Interviewer: The target is an XRE family transcriptional regulator, with this sequence: MAKRRPDGPWHQYAREIGASIQRHRIDRGLTQEQVAYAAGLTRYTFQKFEKGESMPETPANPSLRNVMAIAQVLGVTLDELVPQPWPDLRAGLPYPPPPTGGA

The starting design is a 92-residue minibinder: PSEVERIYLEMLRDLLRLVRRYVRAARRGSKEAEEVAEEIMELAREYKAFMEEEGFEAAVNFFNDVIDVAKEGDLKPMEDIERFIEYQLRAQ

A model of the two together, with the target as the first chain:
């Protein structure tokens, strides 16, 4: 029995991050080139971040430095650019202990 | 600018000459474009290796873009590379 393609929750969320970047850019009246250059990126790479795909069927994974730079250019916080809810990206590793009920 | 940054700008000037040759050849549909793309890839690989040793991550990332674009062989992405180099050299 063949498994589904491993799109994973990240593939879906990468597109959501891309849409968030695009929305904030359009709200400021900026072109892809303007935001890319101010963030130290080519338009070639920036347009892939907005698409959420680096290659067909390969989700974009912009570095933390890239996401932070884009947030600075757009004048938004990281929370605004990468909104909740996040997918569960933990790979089944042990959870940290649950918080105690103490105050 | 630092010594590494000055070297990077010189690399961009060198690369820009080849990128411009590529764009002109590709706009004319000339087979020369394929030969120039190979030269661009070879130069970008050399420059990437240098910048990896220097730890200049932004330069490494840029030269990776150049290598990818040259492999793809498409005009529009190479024009994106051309415009980025021009921007970097103009400091605007």
């Amino acid at each position: 029995m063949a498994k589904r393609r491993p799109d994973g929750p990240w593939h879906q969320y990468a597109r959501e991050i891309g849409a968030s970047i695009q929305r904030h850019r359009i709200d400021r009246g900026l072109t892809q080139e303007q935001v890319a250059y101010a963030a130290g990126l080519t338009r070639y790479t920036f347009q892939k971040f907005e698409k959420g795909e680096s290659m067909p069927e390969t989700p974009a994974n912009p570095s933390l430095r890239n996401v932070m730079a884009i947030a600075q250019v757009l004048g938004v916080t990281l929370d605004e650019l990468v909104p909740q809810p996040w997918p569960d990206l933990r790979a089944g590793l042990p959870y940290p202990p649950p918080p105690t009920g103490g105050a | 600018p630092s010594e590494v940054e000055r070297i990077y700008l010189e690399m961009l000037r060198d690369l820009l000459r080849l990128v411009r040759r590529y764009v002109r050849a590709a706009r004319r549909g000339s087979k020369e474009a394929e030969e120039v793309a190979e030269e661009i890839m070879e130069l970008a690989r050399e420059y990437k290796a240098f910048m990896e040793e220097e730890g200049f991550e932004a330069a490494v990332n840029f030269f990776n873009d150049v290598i990818d674009v040259a492999k793809e062989g498409d005009l529009k992405p190479m024009e994106d590379i051309e415009r980025f180099i021009e921007y970097q050299l103009r400091a605007q």

How does it sit on the target?

Designer: It uses its third and fourth helices. Binder residues D65, D68, V69, E72 and P77 gather around the target's Y44, while F84 and Y87 lie against the target's Y37. The binder's D80 and R83 form salt bridges with the target's R43 and E33, respectively. All structures and outcomes here are model predictions, untested by experiment.

Interviewer: What happens with E57D+D65N in the binder?

Designer: It is predicted to bind far worse. In helix 3, E57 only grazes target R65, but D65 hydrogen-bonds to target T42 and T45. Asparagine keeps the size of aspartate without its charge, which may weaken those bonds. The variant has no reliable placement, and the start remains the running best.

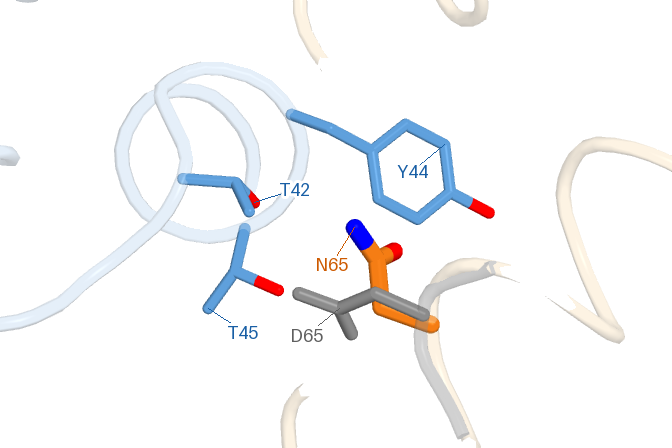
D65N is overlaid on the earlier pose near target T42, Y44 and T45, with the old side chain gray, the new one orange and target residues blue. The close-ups each come from a single predicted structure, whose polar contacts are dashed; the discussion ignores those that don't recur across predictions.

Interviewer: And K76E+R83L, in helix 4?

Designer: The modelled interface deteriorates sharply, leaving the new contacts uncertain. K76 has no lasting partner, whereas R83 pairs with target E33. Leucine cannot make that salt bridge, a plausible cause, though this step does not separate the substitutions.

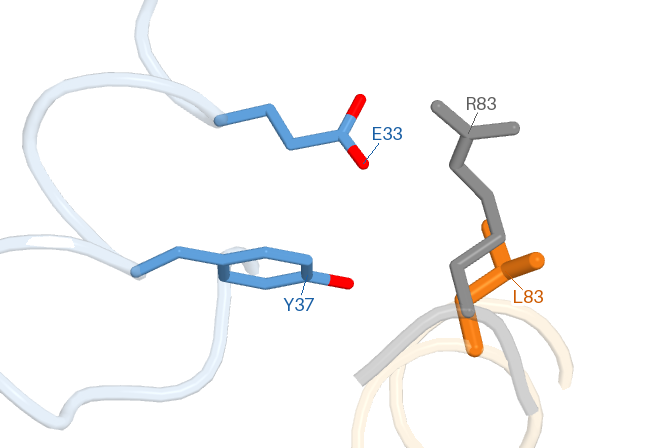
R83L is shown with target E33 and Y37.

Interviewer: What about I81S+Y87L?

Designer: Predicted binding is much worse, with no clear docking position. I81 brushes target T42, and Y87 rests against target Y37. Serine removes nonpolar bulk and leucine removes an aromatic ring, so helix 4 may cover the target less well.

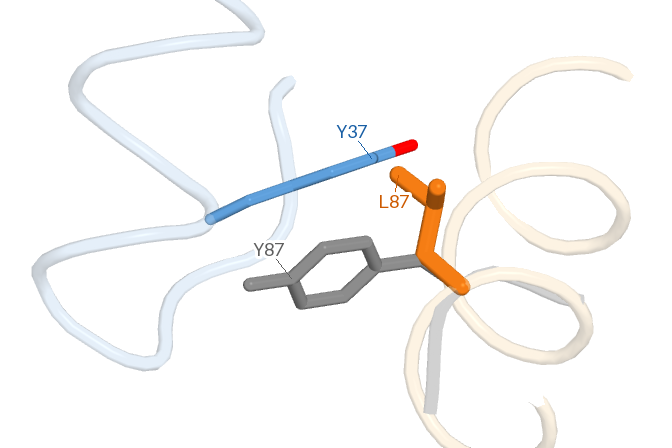
Y87L is overlaid on the earlier pose beside target Y37.

Interviewer: How does D65T+D80G fare?

Designer: It is expected to bind far worse and cannot be placed reliably. Threonine may not reproduce D65's hydrogen bonds to the target threonines. Glycine gives up D80's salt bridge to target R43 and could also loosen helix 4.

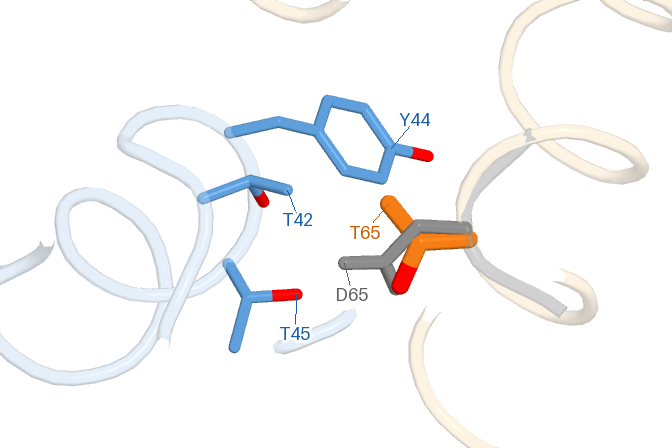
D65T is overlaid on the earlier pose with target T42, Y44 and T45.

Interviewer: What does V69F+D80M do?

Designer: The modelled interface deteriorates badly. V69 touches target Y44, where a phenyl ring might be too bulky, and methionine cannot replace D80's charge beside target R43. Without a dependable structure, both explanations are inferences.

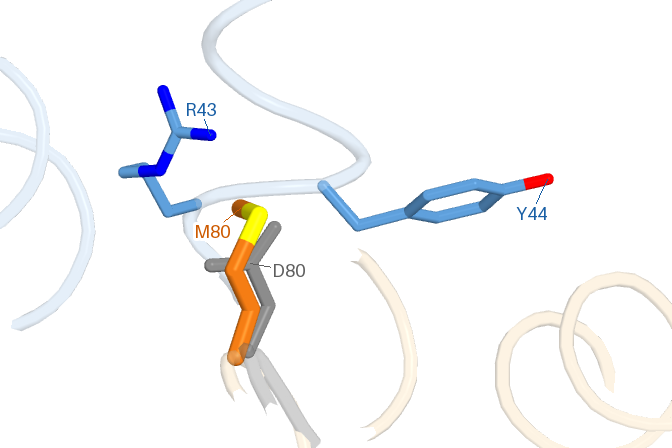
D80M is overlaid on the earlier pose near target R43 and Y44.

Interviewer: And F62Y+D68M, in helix 3?

Designer: That pair is predicted to bind much worse, with its position unresolved. F62 lies against target T42, and D68 against target Y44. The added hydroxyl or the longer, uncharged methionine could fit poorly, but the contacts do not say which.

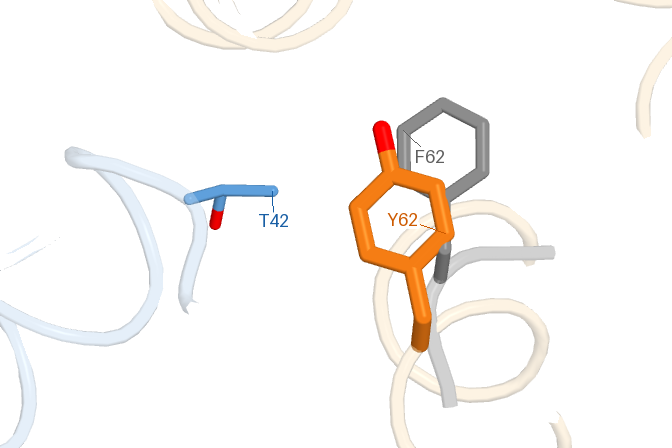
F62Y is shown beside target T42.

Interviewer: What comes of E72A+F84K?

Designer: Binding is far worse in the prediction, and no clear arrangement emerges. Alanine cannot keep E72's hydrogen bond to target Y44. F84 spreads across target Y37, G40, L41 and T42, a surface that probably suits a flat ring better than a flexible, charged lysine.

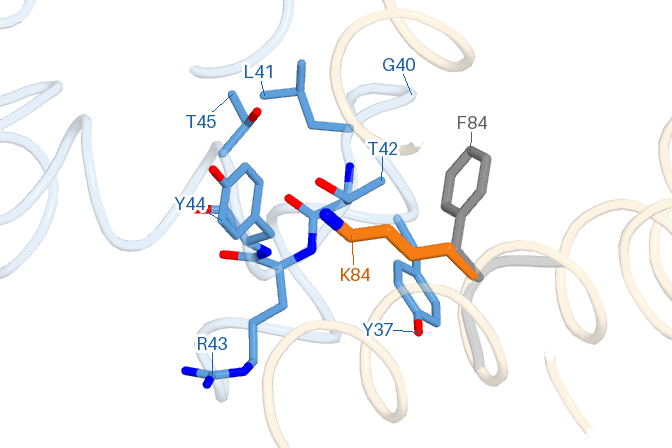
F84K is overlaid on the earlier pose among target residues including Y37, G40, L41 and T42.

Interviewer: How about K76Y+F84I?

Designer: The modelled interface again deteriorates greatly, with no settled geometry. K76 has no stable contact to lose. Isoleucine keeps position 84 hydrophobic, so greasiness alone may not replace the ring over target G40 and L41, although the new tyrosine could also contribute.

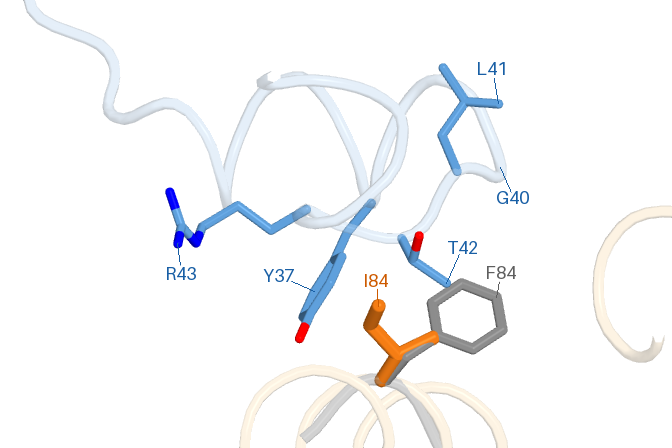
F84I is overlaid on the earlier pose with target Y37, G40, L41, T42 and R43.

Interviewer: And K76Q+R83V?

Designer: It is predicted to bind far worse, and its contacts are unclear. Like leucine earlier, valine removes the charge with which R83 meets target E33. Its branching near the backbone also tends to suit helices poorly.

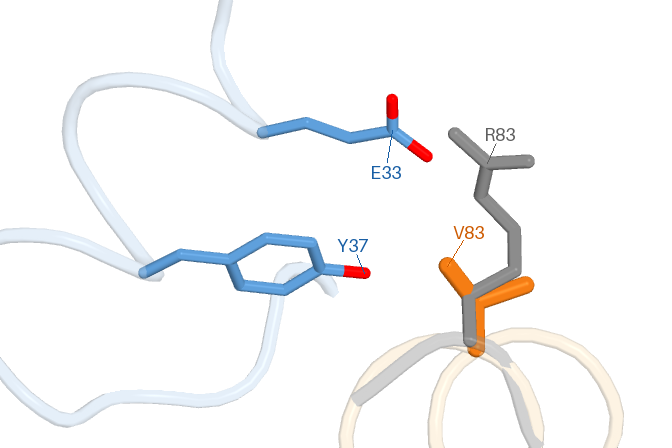
R83V is shown with target E33 and Y37.

Interviewer: What happens with F84L+Y87M?

Designer: Computed binding is much worse, without a trustworthy placement. Both original rings contact target Y37, and both replacements are nonpolar but not aromatic. That fits the idea that shape matters on this patch.

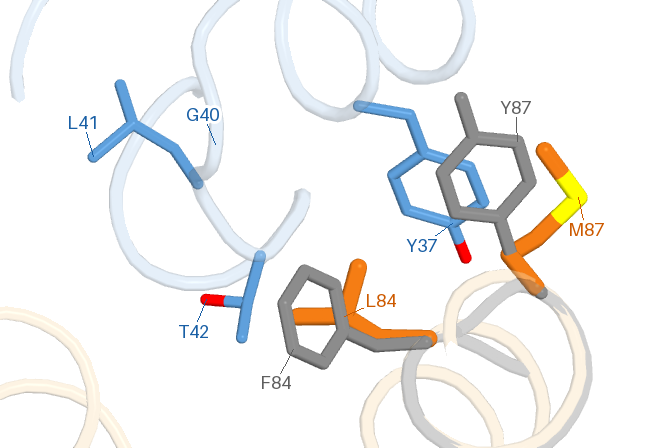
F84L+Y87M is overlaid on the earlier pose with target Y37, G40, L41 and T42.

Interviewer: What about D68N+D80L?

Designer: The modelled interface deteriorates severely and is no longer well defined. The binder loses a negative charge beside target Y44 and another at target R43. Leucine, like glycine and methionine, cannot form D80's salt bridge, but each comes with a second substitution that may share the blame.

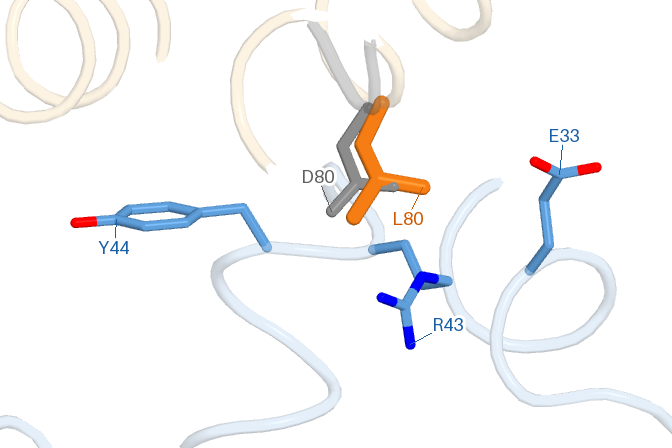
D80L is overlaid on the earlier pose near target E33, R43 and Y44.

Interviewer: And D68M+R83E?

Designer: This is predicted to bind worse, though the drop is less drastic. Methionine replaces the aspartate against target Y44, and glutamate reverses the charge that paired with target E33, probably causing repulsion. The placement is uncertain, so contacts cannot explain the milder loss.

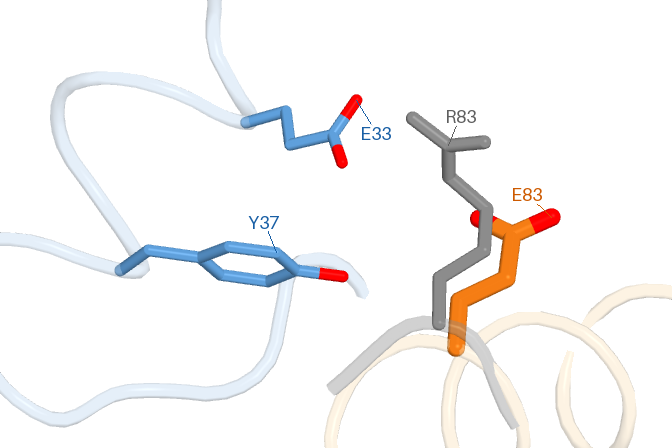
R83E is shown with target E33 and Y37.

Interviewer: How does V69Y+E72L turn out?

Designer: It is expected to bind far worse, with no dependable fit. V69 and E72 both touch target Y44. Tyrosine may crowd that ring, and leucine cannot hydrogen-bond to it. The starting design is still the running best.

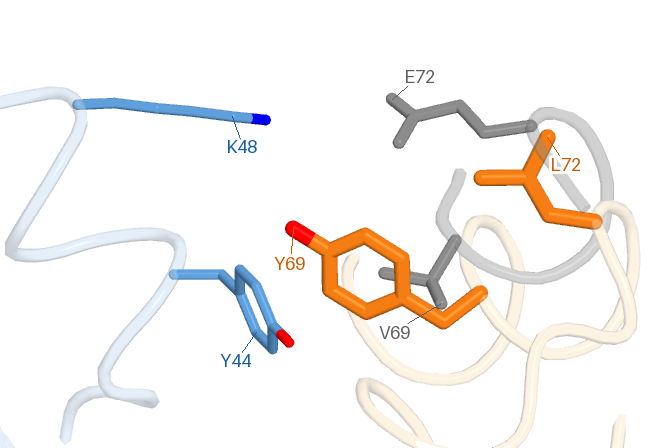
V69Y+E72L is shown with target Y44 and K48.

Interviewer: What does N61E+P77F do?

Designer: The modelled interface improves greatly, and this becomes the running best. In helix 4, P77 touches target Y44, while F77 reaches Q47 as well. In helix 3, N61 has no regular partner, while E61 lightly brushes target L41, S63 and N66.

Elsewhere, the binder's D65 settles against target T42. Its D80 gains a backbone hydrogen bond with target Y37, but loses the salt bridge to R43 and approaches the like-charged E33. That bridge therefore seems dispensable here. The phenyl ring plausibly fills space that proline leaves open, but neither substitution can take sole credit.

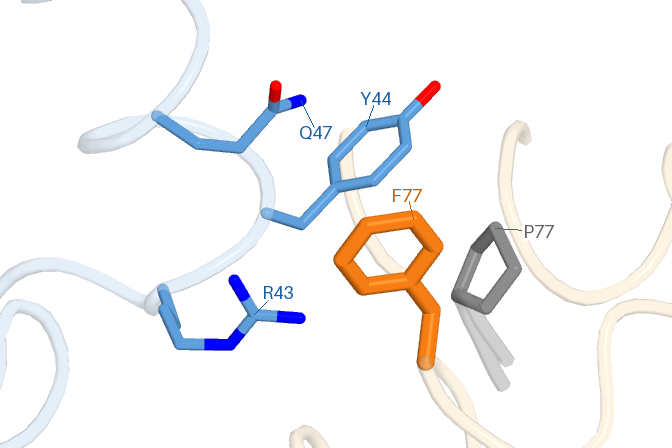
P77F is shown with target R43, Y44 and Q47.

Interviewer: On that background, what about K76E+A91L?

Designer: It is predicted to bind better, and both substitutions carry forward into the running best. Where K76 has no steady partner, E76 forms a salt bridge with target R43, plausibly filling the role D80 has left. The binder's F77 now also lies against R43, and its D80 is no longer close to target E33. Loop position 91 makes no lasting contact before or after.

The contacts point to K76E without isolating it. Its earlier poor showing may reflect the accompanying R83L or the different background.

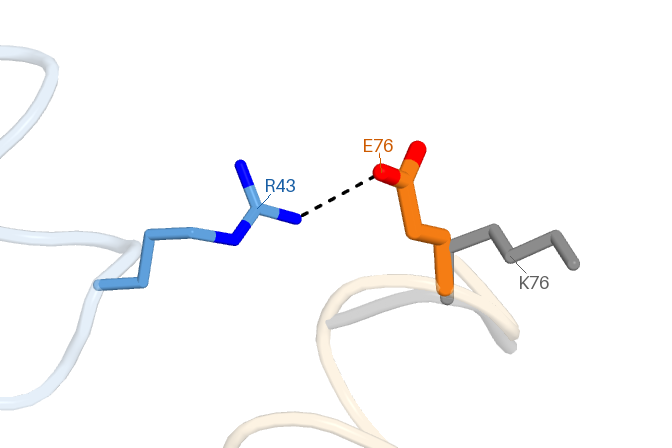
K76E is shown beside target R43.

Interviewer: And E61N+V69M?

Designer: The modelled interface deteriorates sharply, so neither is kept. In the running best, E61 has a salt bridge to target R65, and asparagine leaves that position without a stable contact. M69 still touches target Y44, but the binder's E72 loses both its hydrogen bond and its packing there, perhaps displaced by the longer side chain. F77 also loses target R43, and a new contact between Y87 and target A38 does not compensate.

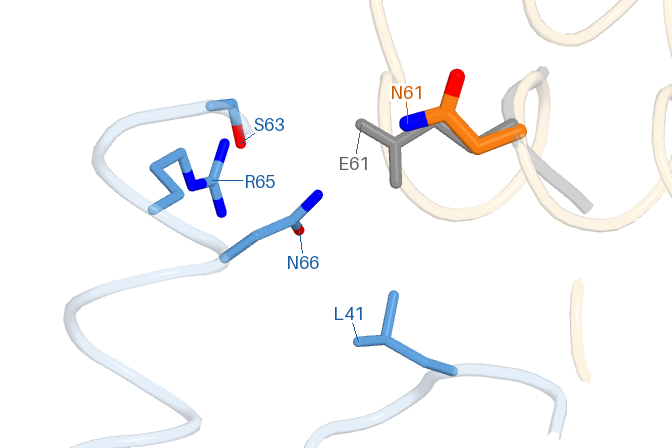
E61N is shown with target L41, S63, R65 and N66.

Interviewer: What happens with F62Y+Y87I?

Designer: Predicted binding is far worse than for the running best, with no reliable docking. Tyrosine adds a hydroxyl where F62 meets target T42, and isoleucine removes the ring against target Y37. Both echo earlier unfavorable steps, and either could be responsible.

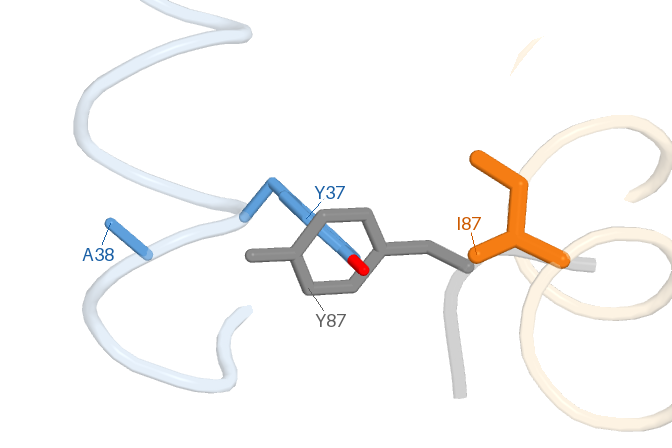
Y87I is shown with target Y37 and A38.

Interviewer: Which design is best overall?

Designer: The one carrying N61E+K76E+P77F+A91L. It is predicted to bind far better than the start, and its interface is modelled with confidence. Its sequence is: PSEVERIYLEMLRDLLRLVRRYVRAARRGSKEAEEVAEEIMELAREYKAFMEEEGFEAAVEFFNDVIDVAKEGDLEFMEDIERFIEYQLRLQ

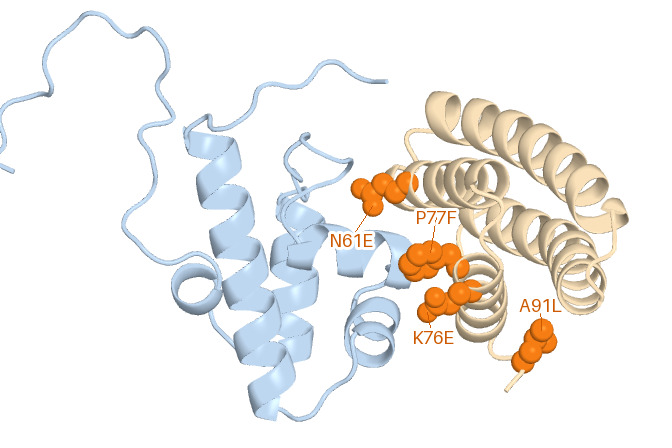
The whole final complex has the target in pale blue and the binder in pale orange, with side chains that differ from the start as orange spheres.

Interviewer: So what does this target want from a binder?

Designer: The predictions favor close packing around two target tyrosines. Target Y44 is surrounded by the binder's D68, a compact V69, a hydrogen-bonding E72 and an aromatic F77. Target Y37 takes rings at binder positions 84 and 87, with F84 also covering G40 through T42. The binder's F62 meets target T42, and its D65 hydrogen-bonds to T42 and T45.

They also favor complementary charges: binder E61 for target R65, E76 for R43, and R83 for E33. Aspartate suits binder position 80, where it ends up hydrogen-bonding with target Y37 and the backbone of R43 and Y44.

The predictions argue against non-aromatic residues at 84 or 87, larger ones at 69, tyrosine at 62, and removing the charge at 61, 65, 68, 72, 80 or 83. Because every step pairs two substitutions, each of these preferences for a single position remains an inference.